# Mutating a minibinder against a C-type lectin domain

The starting design is an 80-residue, three-helix minibinder that rests its first and third helices against a C-type lectin domain-containing protein from Osteoglossocephalai.

Target: MSAEVAEDHAHNPSFILSFFIVAADRSCEMCPVGWRLFSSRCYFFSASEGTRRKSWPDARADCVDRGADLVEVESKEKQIRLELLKALDLRDPHVWHLTGFWMGLRDIHTEGVWKWLNGTELTVGYWMDGEPNDQYSTEDCAATYLKPNPLKSWNDAPCSTKLYWICEKGQKKP

Starting design: MSGLTRKKLRDMFAFFRYNGDELLEENPEPAFDALRERHEAIVAEFEQAEANGASEEELEAIVQQQAALLREILRLEESQ

Backbone model:
Amino acid sequence: MSAEVAEDHAHNPSFILSFFIVAADRSCEMCPVGWRLFSSRCYFFSASEGTRRKSWPDARADCVDRGADLVEVESKEKQIRLELLKALDLRDPHVWHLTGFWMGLRDIHTEGVWKWLNGTELTVGYWMDGEPNDQYSTEDCAATYLKPNPLKSWNDAPCSTKLYWICEKGQKKP
Amino acid sequence: MSGLTRKKLRDMFAFFRYNGDELLEENPEPAFDALRERHEAIVAEFEQAEANGASEEELEAIVQQQAALLREILRLEESQ
């Protein structure tokens, strides 16, 4: 297409707006303000200023209220990128080592069997050495922490623990 | 005052070094060469500063430069 054709369309405000809208509708990569785009999906990291830590169920409810759900980590590539984005989104480095983020992963039906929110069983986890470790108590949920090795960053905690969280949306776009 | 311990700063440095190495390895194109050189320079700066007994405030400043560089790498990657 020649540059002359592009210039004509550029002078038509209605055409520019229509083109912009069509492009946005063709991709879920248009993320809400404050969300991060990765692999055609949008991610929200709750550690923004003023956001209070929540139990796992309350964190999930917050994601659902935003049209999303707690994040699911289905690949090594996704784990690495999410850990980097999480670290770069933190505003206060003094809490870096103490900050846990809930994921959509639980051990509540059968001890030692972890399941994602979509029902699939965890096969490869990125647990800290020696984790998960709390096997004798109630319902446990999985969180990810900032660690030097992003592939050894997960730990379990009682689902009532108040942590930050990660939401994901745009998954399953046909 | 910083308040971050040397161990925390080493952990942050190691984390950002790992991710910088991975991002730059995934992006071998010449457009990333300047960022690759800066990554190596920042890593060397941190190692030398730590060996010379630099303050925690100075080490934190280097780690913040690391984080800023990673943001630049991600921005360039997204524009490709």

On binder helix 1, F15 lies between a target helix (E83, L84, A87) and the neighbouring loops (W96, P148, P150), flanked by M12 and F16. Binder helix 3 lays L70, R71 and L74 along the same target helix, and its E77 forms a salt bridge with target R81. The binder's N-terminal loop reaches target P93 and H94.

All structures and binding changes here are computed predictions, not measurements. Each step mutates the parent sequence, meaning the best design so far.

## Step 1: M12V and F15K

The predicted effect of M12V with F15K on affinity is strongly detrimental, so the parent sequence stays. Binder M12 normally touches target P93 and W96, beside the largely nonpolar pocket that holds F15. Valine shortens one contact and lysine brings a charge into the other, which may be why no reliable binding mode emerges.

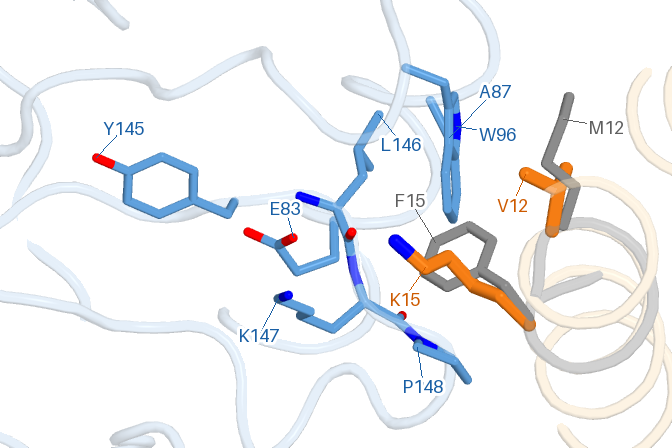
F15K and M12V overlaid on the parent pose near target E83, W96 and P148, with old side chains gray, new ones orange and target residues blue. The close-ups each come from a single predicted structure, whose polar contacts are dashed; the text goes by what most predictions agree on, which may be fewer bonds.

## Step 2: G3L and F16V

In the G3L, F16V variant, modelled recognition of the target is far poorer, and the pair is dropped. Binder G3 only grazes target H94, whereas F16 covers target L84, A87 and L88. Valine probably cannot span that patch, but the variant's placement is uncertain and G3L may contribute.

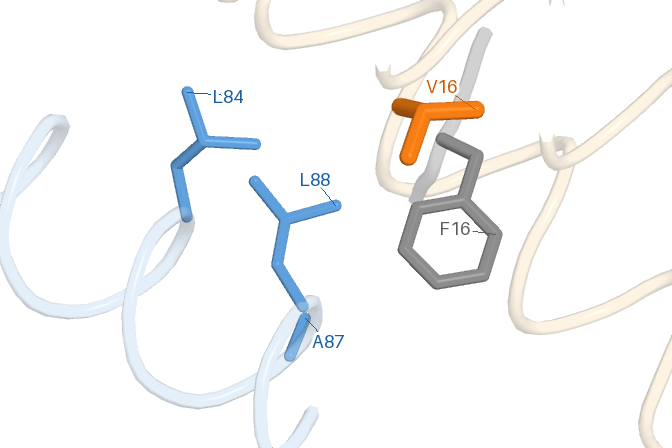
F16V beside target L84, A87 and L88.

## Step 3: F15W and E60G

With F15W and E60G, predicted affinity diminishes versus the parent sequence, which is kept. The complex is no longer well defined. Tryptophan may be too bulky for the F15 pocket, while glycine could loosen binder helix 3, where E60 just brushes target P93 and H94.

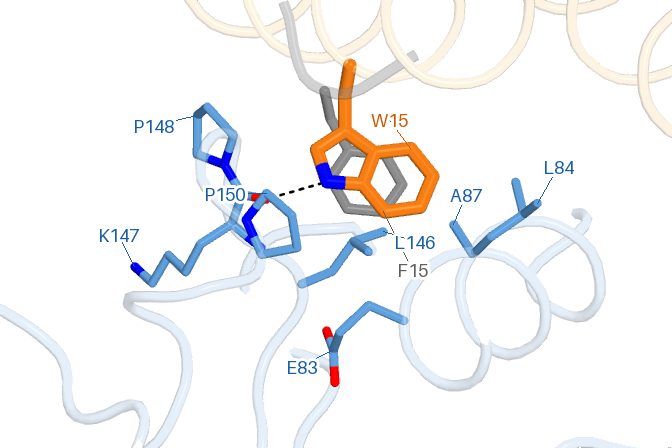
F15W among target E83, L84, A87, P148 and P150.

## Step 4: F15Y and E77A

In the modelled complex, the F15Y, E77A variant binds less favorably than the parent sequence and is set aside. It finds no convincing orientation. Tyrosine adds a hydroxyl that may be costly to bury, and alanine cannot make the salt bridge to target R81, so either could be responsible.

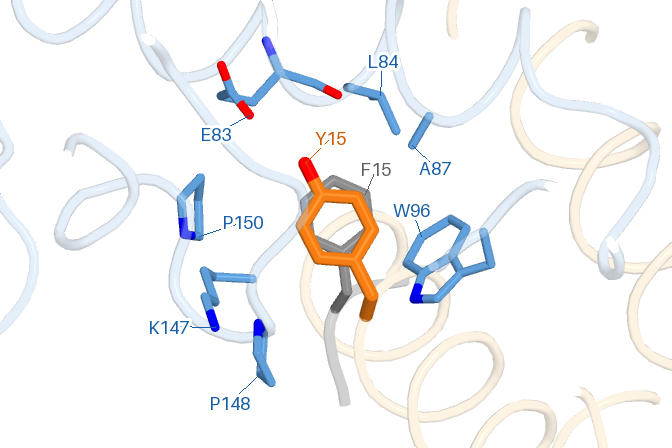
F15Y among target E83, A87, W96 and P150.

## Step 5: L4F and A14R

Essentially no effect on affinity is expected from L4F with A14R, and neither is adopted. Binder F4 keeps target P93 and trades H94 for W96 and H97, while R14 finds no steady partner. Binder E26 gains a salt bridge to target R81 as L23 leaves target L84, so gains and losses may cancel.

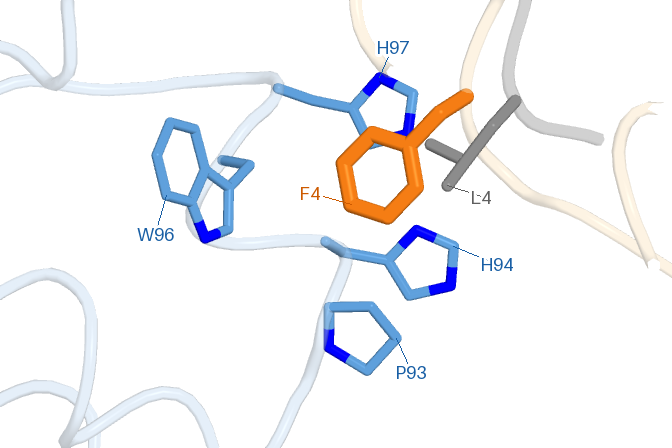
L4F beside target P93, H94, W96 and H97.

## Step 6: K8E and P30E

In the K8E, P30E variant, predicted recognition is better, and it becomes the parent sequence. Binder E8 touches target H97 as the lysine did, and position 30, in helix 2, stays off the interface. Binder Y18 gains target N149 and L151, F15 exchanges target P148 for L146, and L70 and L74 lose target L88 and R81 respectively. These shifts offer no clear explanation. Added negative charge or removing a helical proline might help.

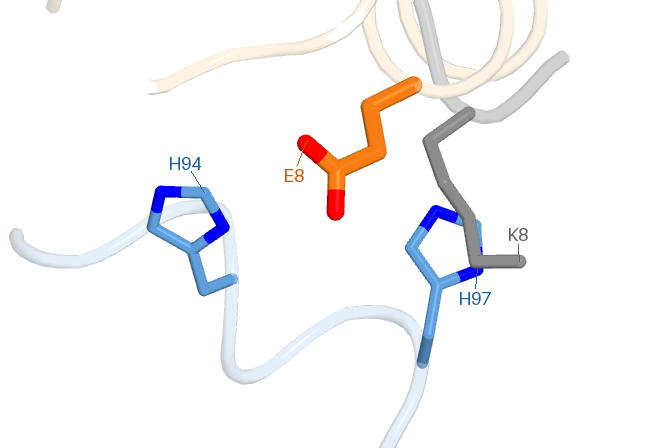
K8E near target H94 and H97.

## Step 7: A14W and E77Q

With A14W and E77Q, computed affinity falls sharply, and the parent sequence stands. Binder A14 sits against target P148, a contact tryptophan fails to keep, and Q77 gives up the salt bridge to target R81. Binder Y18 also loses target N149 and L151, and E22 its bridge to target K76, suggesting a disturbance along helix 1.

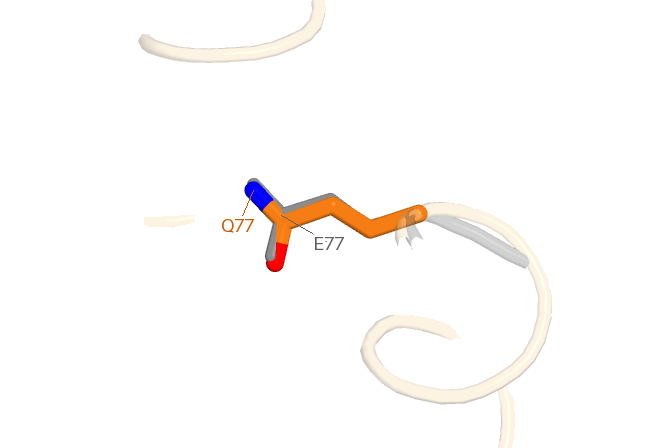
E77Q with the parent binder overlaid on the new pose and no target residue near enough to draw.

## Step 8: N19I and E22D

The N19I, E22D variant is modelled to bind more favorably, and both mutations are carried forward. Where binder N19 touches only target L84, isoleucine reaches I80, L84 and P150. Binder D22, like the glutamate, pairs with target K76 and leans on I80. Binder F15 regains target P148, although F16 loses target L88 and R71 its hydrogen bond to that residue's backbone. Better nonpolar coverage by I19 is a plausible cause, but it is not tested alone.

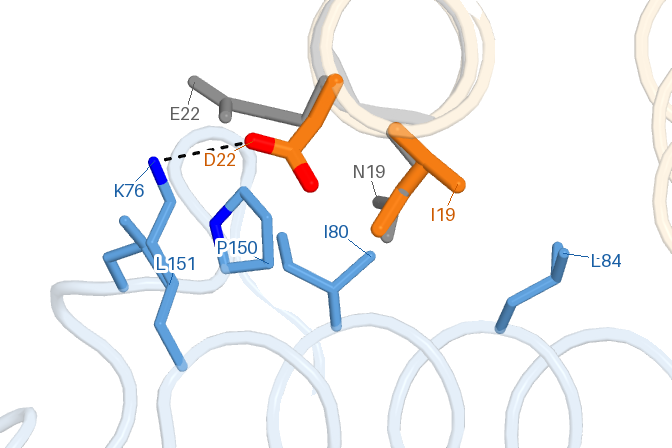
N19I and E22D beside target K76, I80, L84 and P150.

## Step 9: E8D and R71L

The expected effect of E8D with R71L is severely detrimental, and both are discarded. In the parent sequence, binder E8 now just skims target H94, and R71 lies against target L88. The variant cannot be placed reliably. Leucine may lack arginine's reach and aspartate is a poorer helix former, but such modest contacts hardly explain so large a loss.

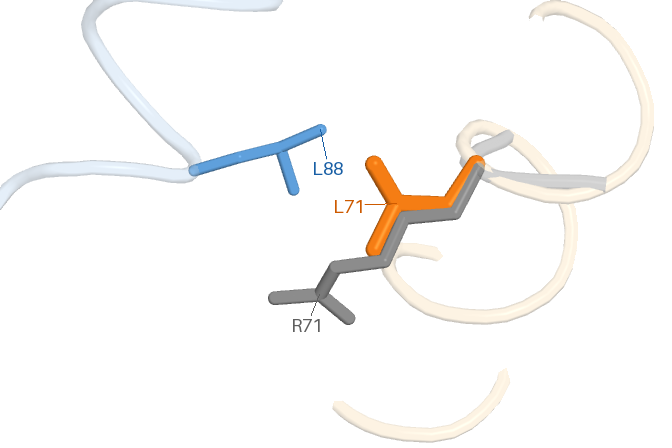
R71L overlaid on the parent pose beside target L88.

## Step 10: F15K and E78Y

In the F15K, E78Y variant, predicted recognition is much poorer, so the parent sequence is unchanged. Binder F15 is enclosed by target E83, A87, W96, L146, P148 and P150, with a backbone hydrogen bond to P148, while E78 only skirts target L37, F38 and S39. Lysine again accompanies an ill-defined complex, consistent with a pocket that disfavors charge.

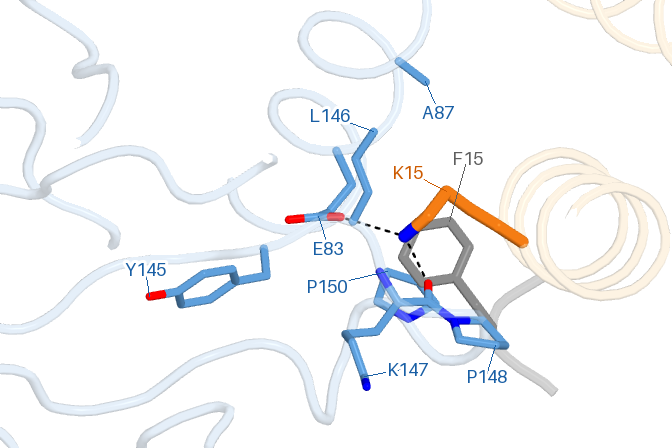
F15K among target E83, A87, L146, P148 and P150.

## Step 11: G3L and R71F

With G3L and R71F, modelled affinity drops steeply, and the pair is rejected. No trustworthy arrangement remains to inspect. Leucine may restrict the binder loop near target H94, or a rigid ring may fit against target L88 less well than flexible arginine.

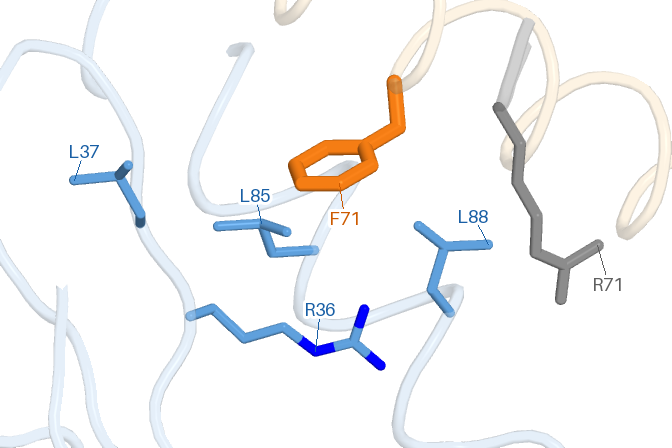
R71F near target R36, L37, L85 and L88.

## Step 12: F15I and L23H

The F15I, L23H variant is predicted to bind far less favorably and is not kept. Its position on the target is unresolved. Isoleucine is nonpolar but lacks the flat ring of binder F15, and histidine puts a polar group where L23 meets target I80 and R81. Either could spoil the packing.

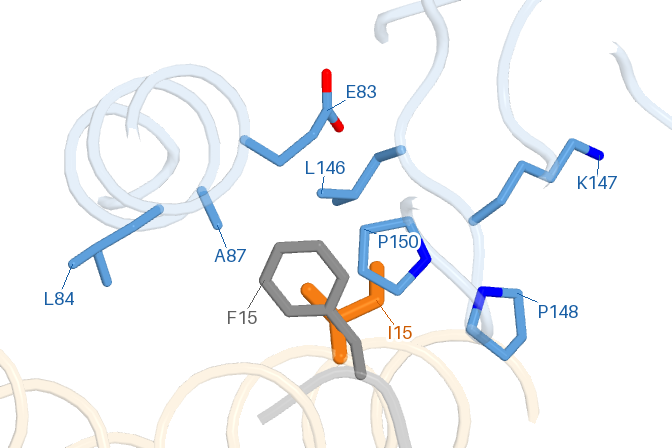
F15I among target E83, L84, A87, P148 and P150.

## Step 13: E26D and E78W

The computed effect of E26D with E78W is strongly detrimental, leaving the parent sequence in place. Both binder positions are peripheral: E26 grazes target E77 and R81, and E78 grazes target L37, F38 and S39. Tryptophan might crowd that edge, but the contacts do not explain why the variant has no dependable binding mode.

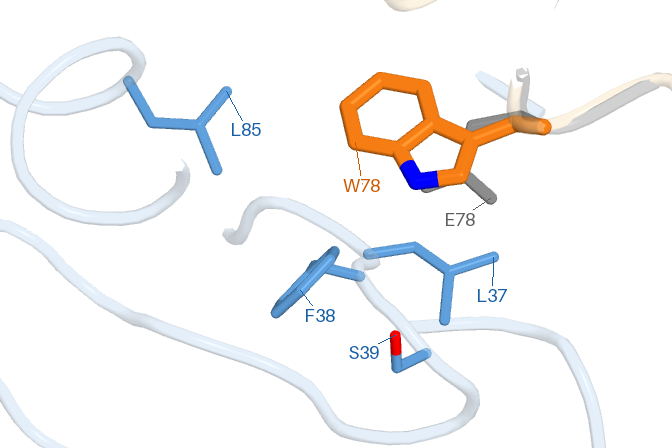
E78W overlaid on the parent pose near target L37, F38, S39 and L85.

## Step 14: G3Y and M12F

In the G3Y, M12F variant, expected recognition is far poorer, and neither mutation is retained. Binder Y3 rests on target H94, and F12 keeps target W96 while adding L146, K147 and P148. The binder shifts, bringing its E60 and V63 onto target P93 and W96. Meanwhile binder L4 loses target H94, and F15 leaves target A87 and W96 and picks up I80. The new ring may be displacing F15, at a cost the fresh contacts cannot repay.

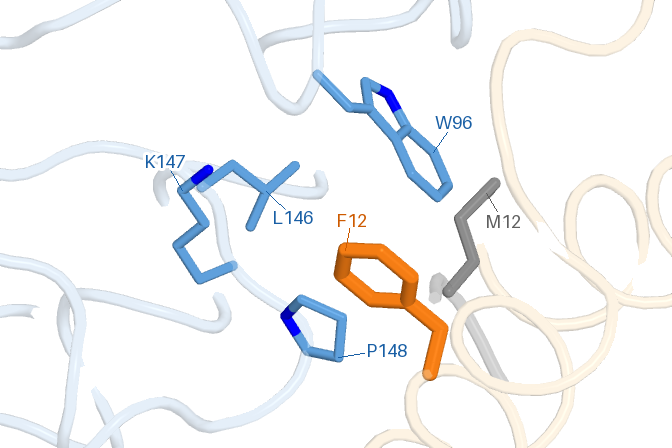
M12F beside target W96, L146, K147 and P148.

## Step 15: Q48E and R75E

With Q48E and R75E, predicted affinity improves over the parent sequence, and both are kept. Neither binder position, in helices 2 and 3 respectively, makes steady contact with the target before or after, so direct contacts do not explain the gain. As in step 6, the binder becomes more negative, which might suit target K76, R81 and K147 at a distance.

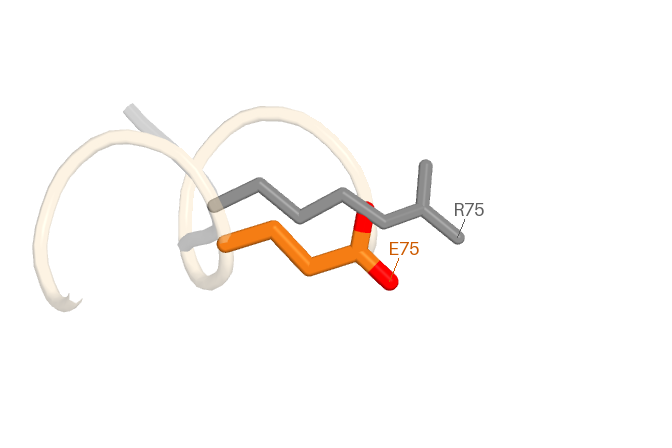
R75E, with no target residue near enough to draw.

## The resulting design

The best design comes from step 15 and carries K8E, N19I, E22D, P30E, Q48E and R75E. It is predicted to bind far better than the start, through a confidently modelled interface.

Final design: MSGLTRKELRDMFAFFRYIGDDLLEENPEEAFDALRERHEAIVAEFEEAEANGASEEELEAIVQQQAALLREILELEESQ

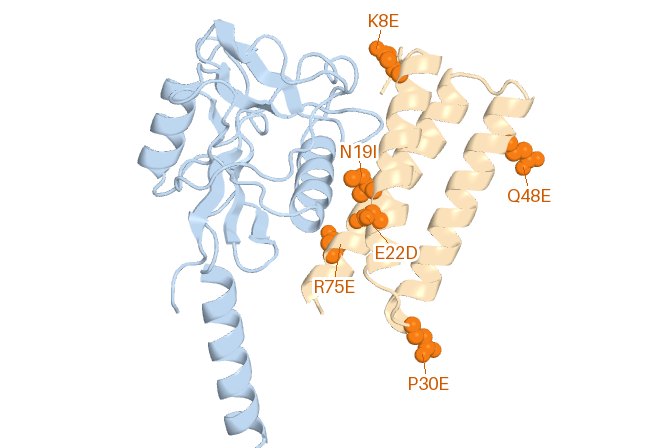
The final complex, with the target pale blue, the binder pale orange and side chains that differ from the start as orange spheres.

## What this target wants

Mutations always came in pairs, so preferences at single positions are inferences. The predictions favor a nonpolar face on binder helix 1, centred on phenylalanine at 15 between the target's helix and loops. Around it, flexible M12 meets target P93 and W96, aromatic F16 covers target L84 and A87, and Y18 and aliphatic I19 span target I80 and P150.

At the rim they favor acidic binder residues, with D22 facing target K76, and E26 and E77 facing target R81. Binder L70, L74 and the long R71 side chain cover target L84, L85 and L88. Glycine suits binder position 3, whose backbone hydrogen-bonds to target H94, and extra glutamates away from the interface appear helpful.

The predictions argue against replacing binder F15, even with another aromatic, and against shrinking F16, putting valine or phenylalanine at 12, neutralizing E77, making position 71 hydrophobic, or adding bulk at 3 or 78.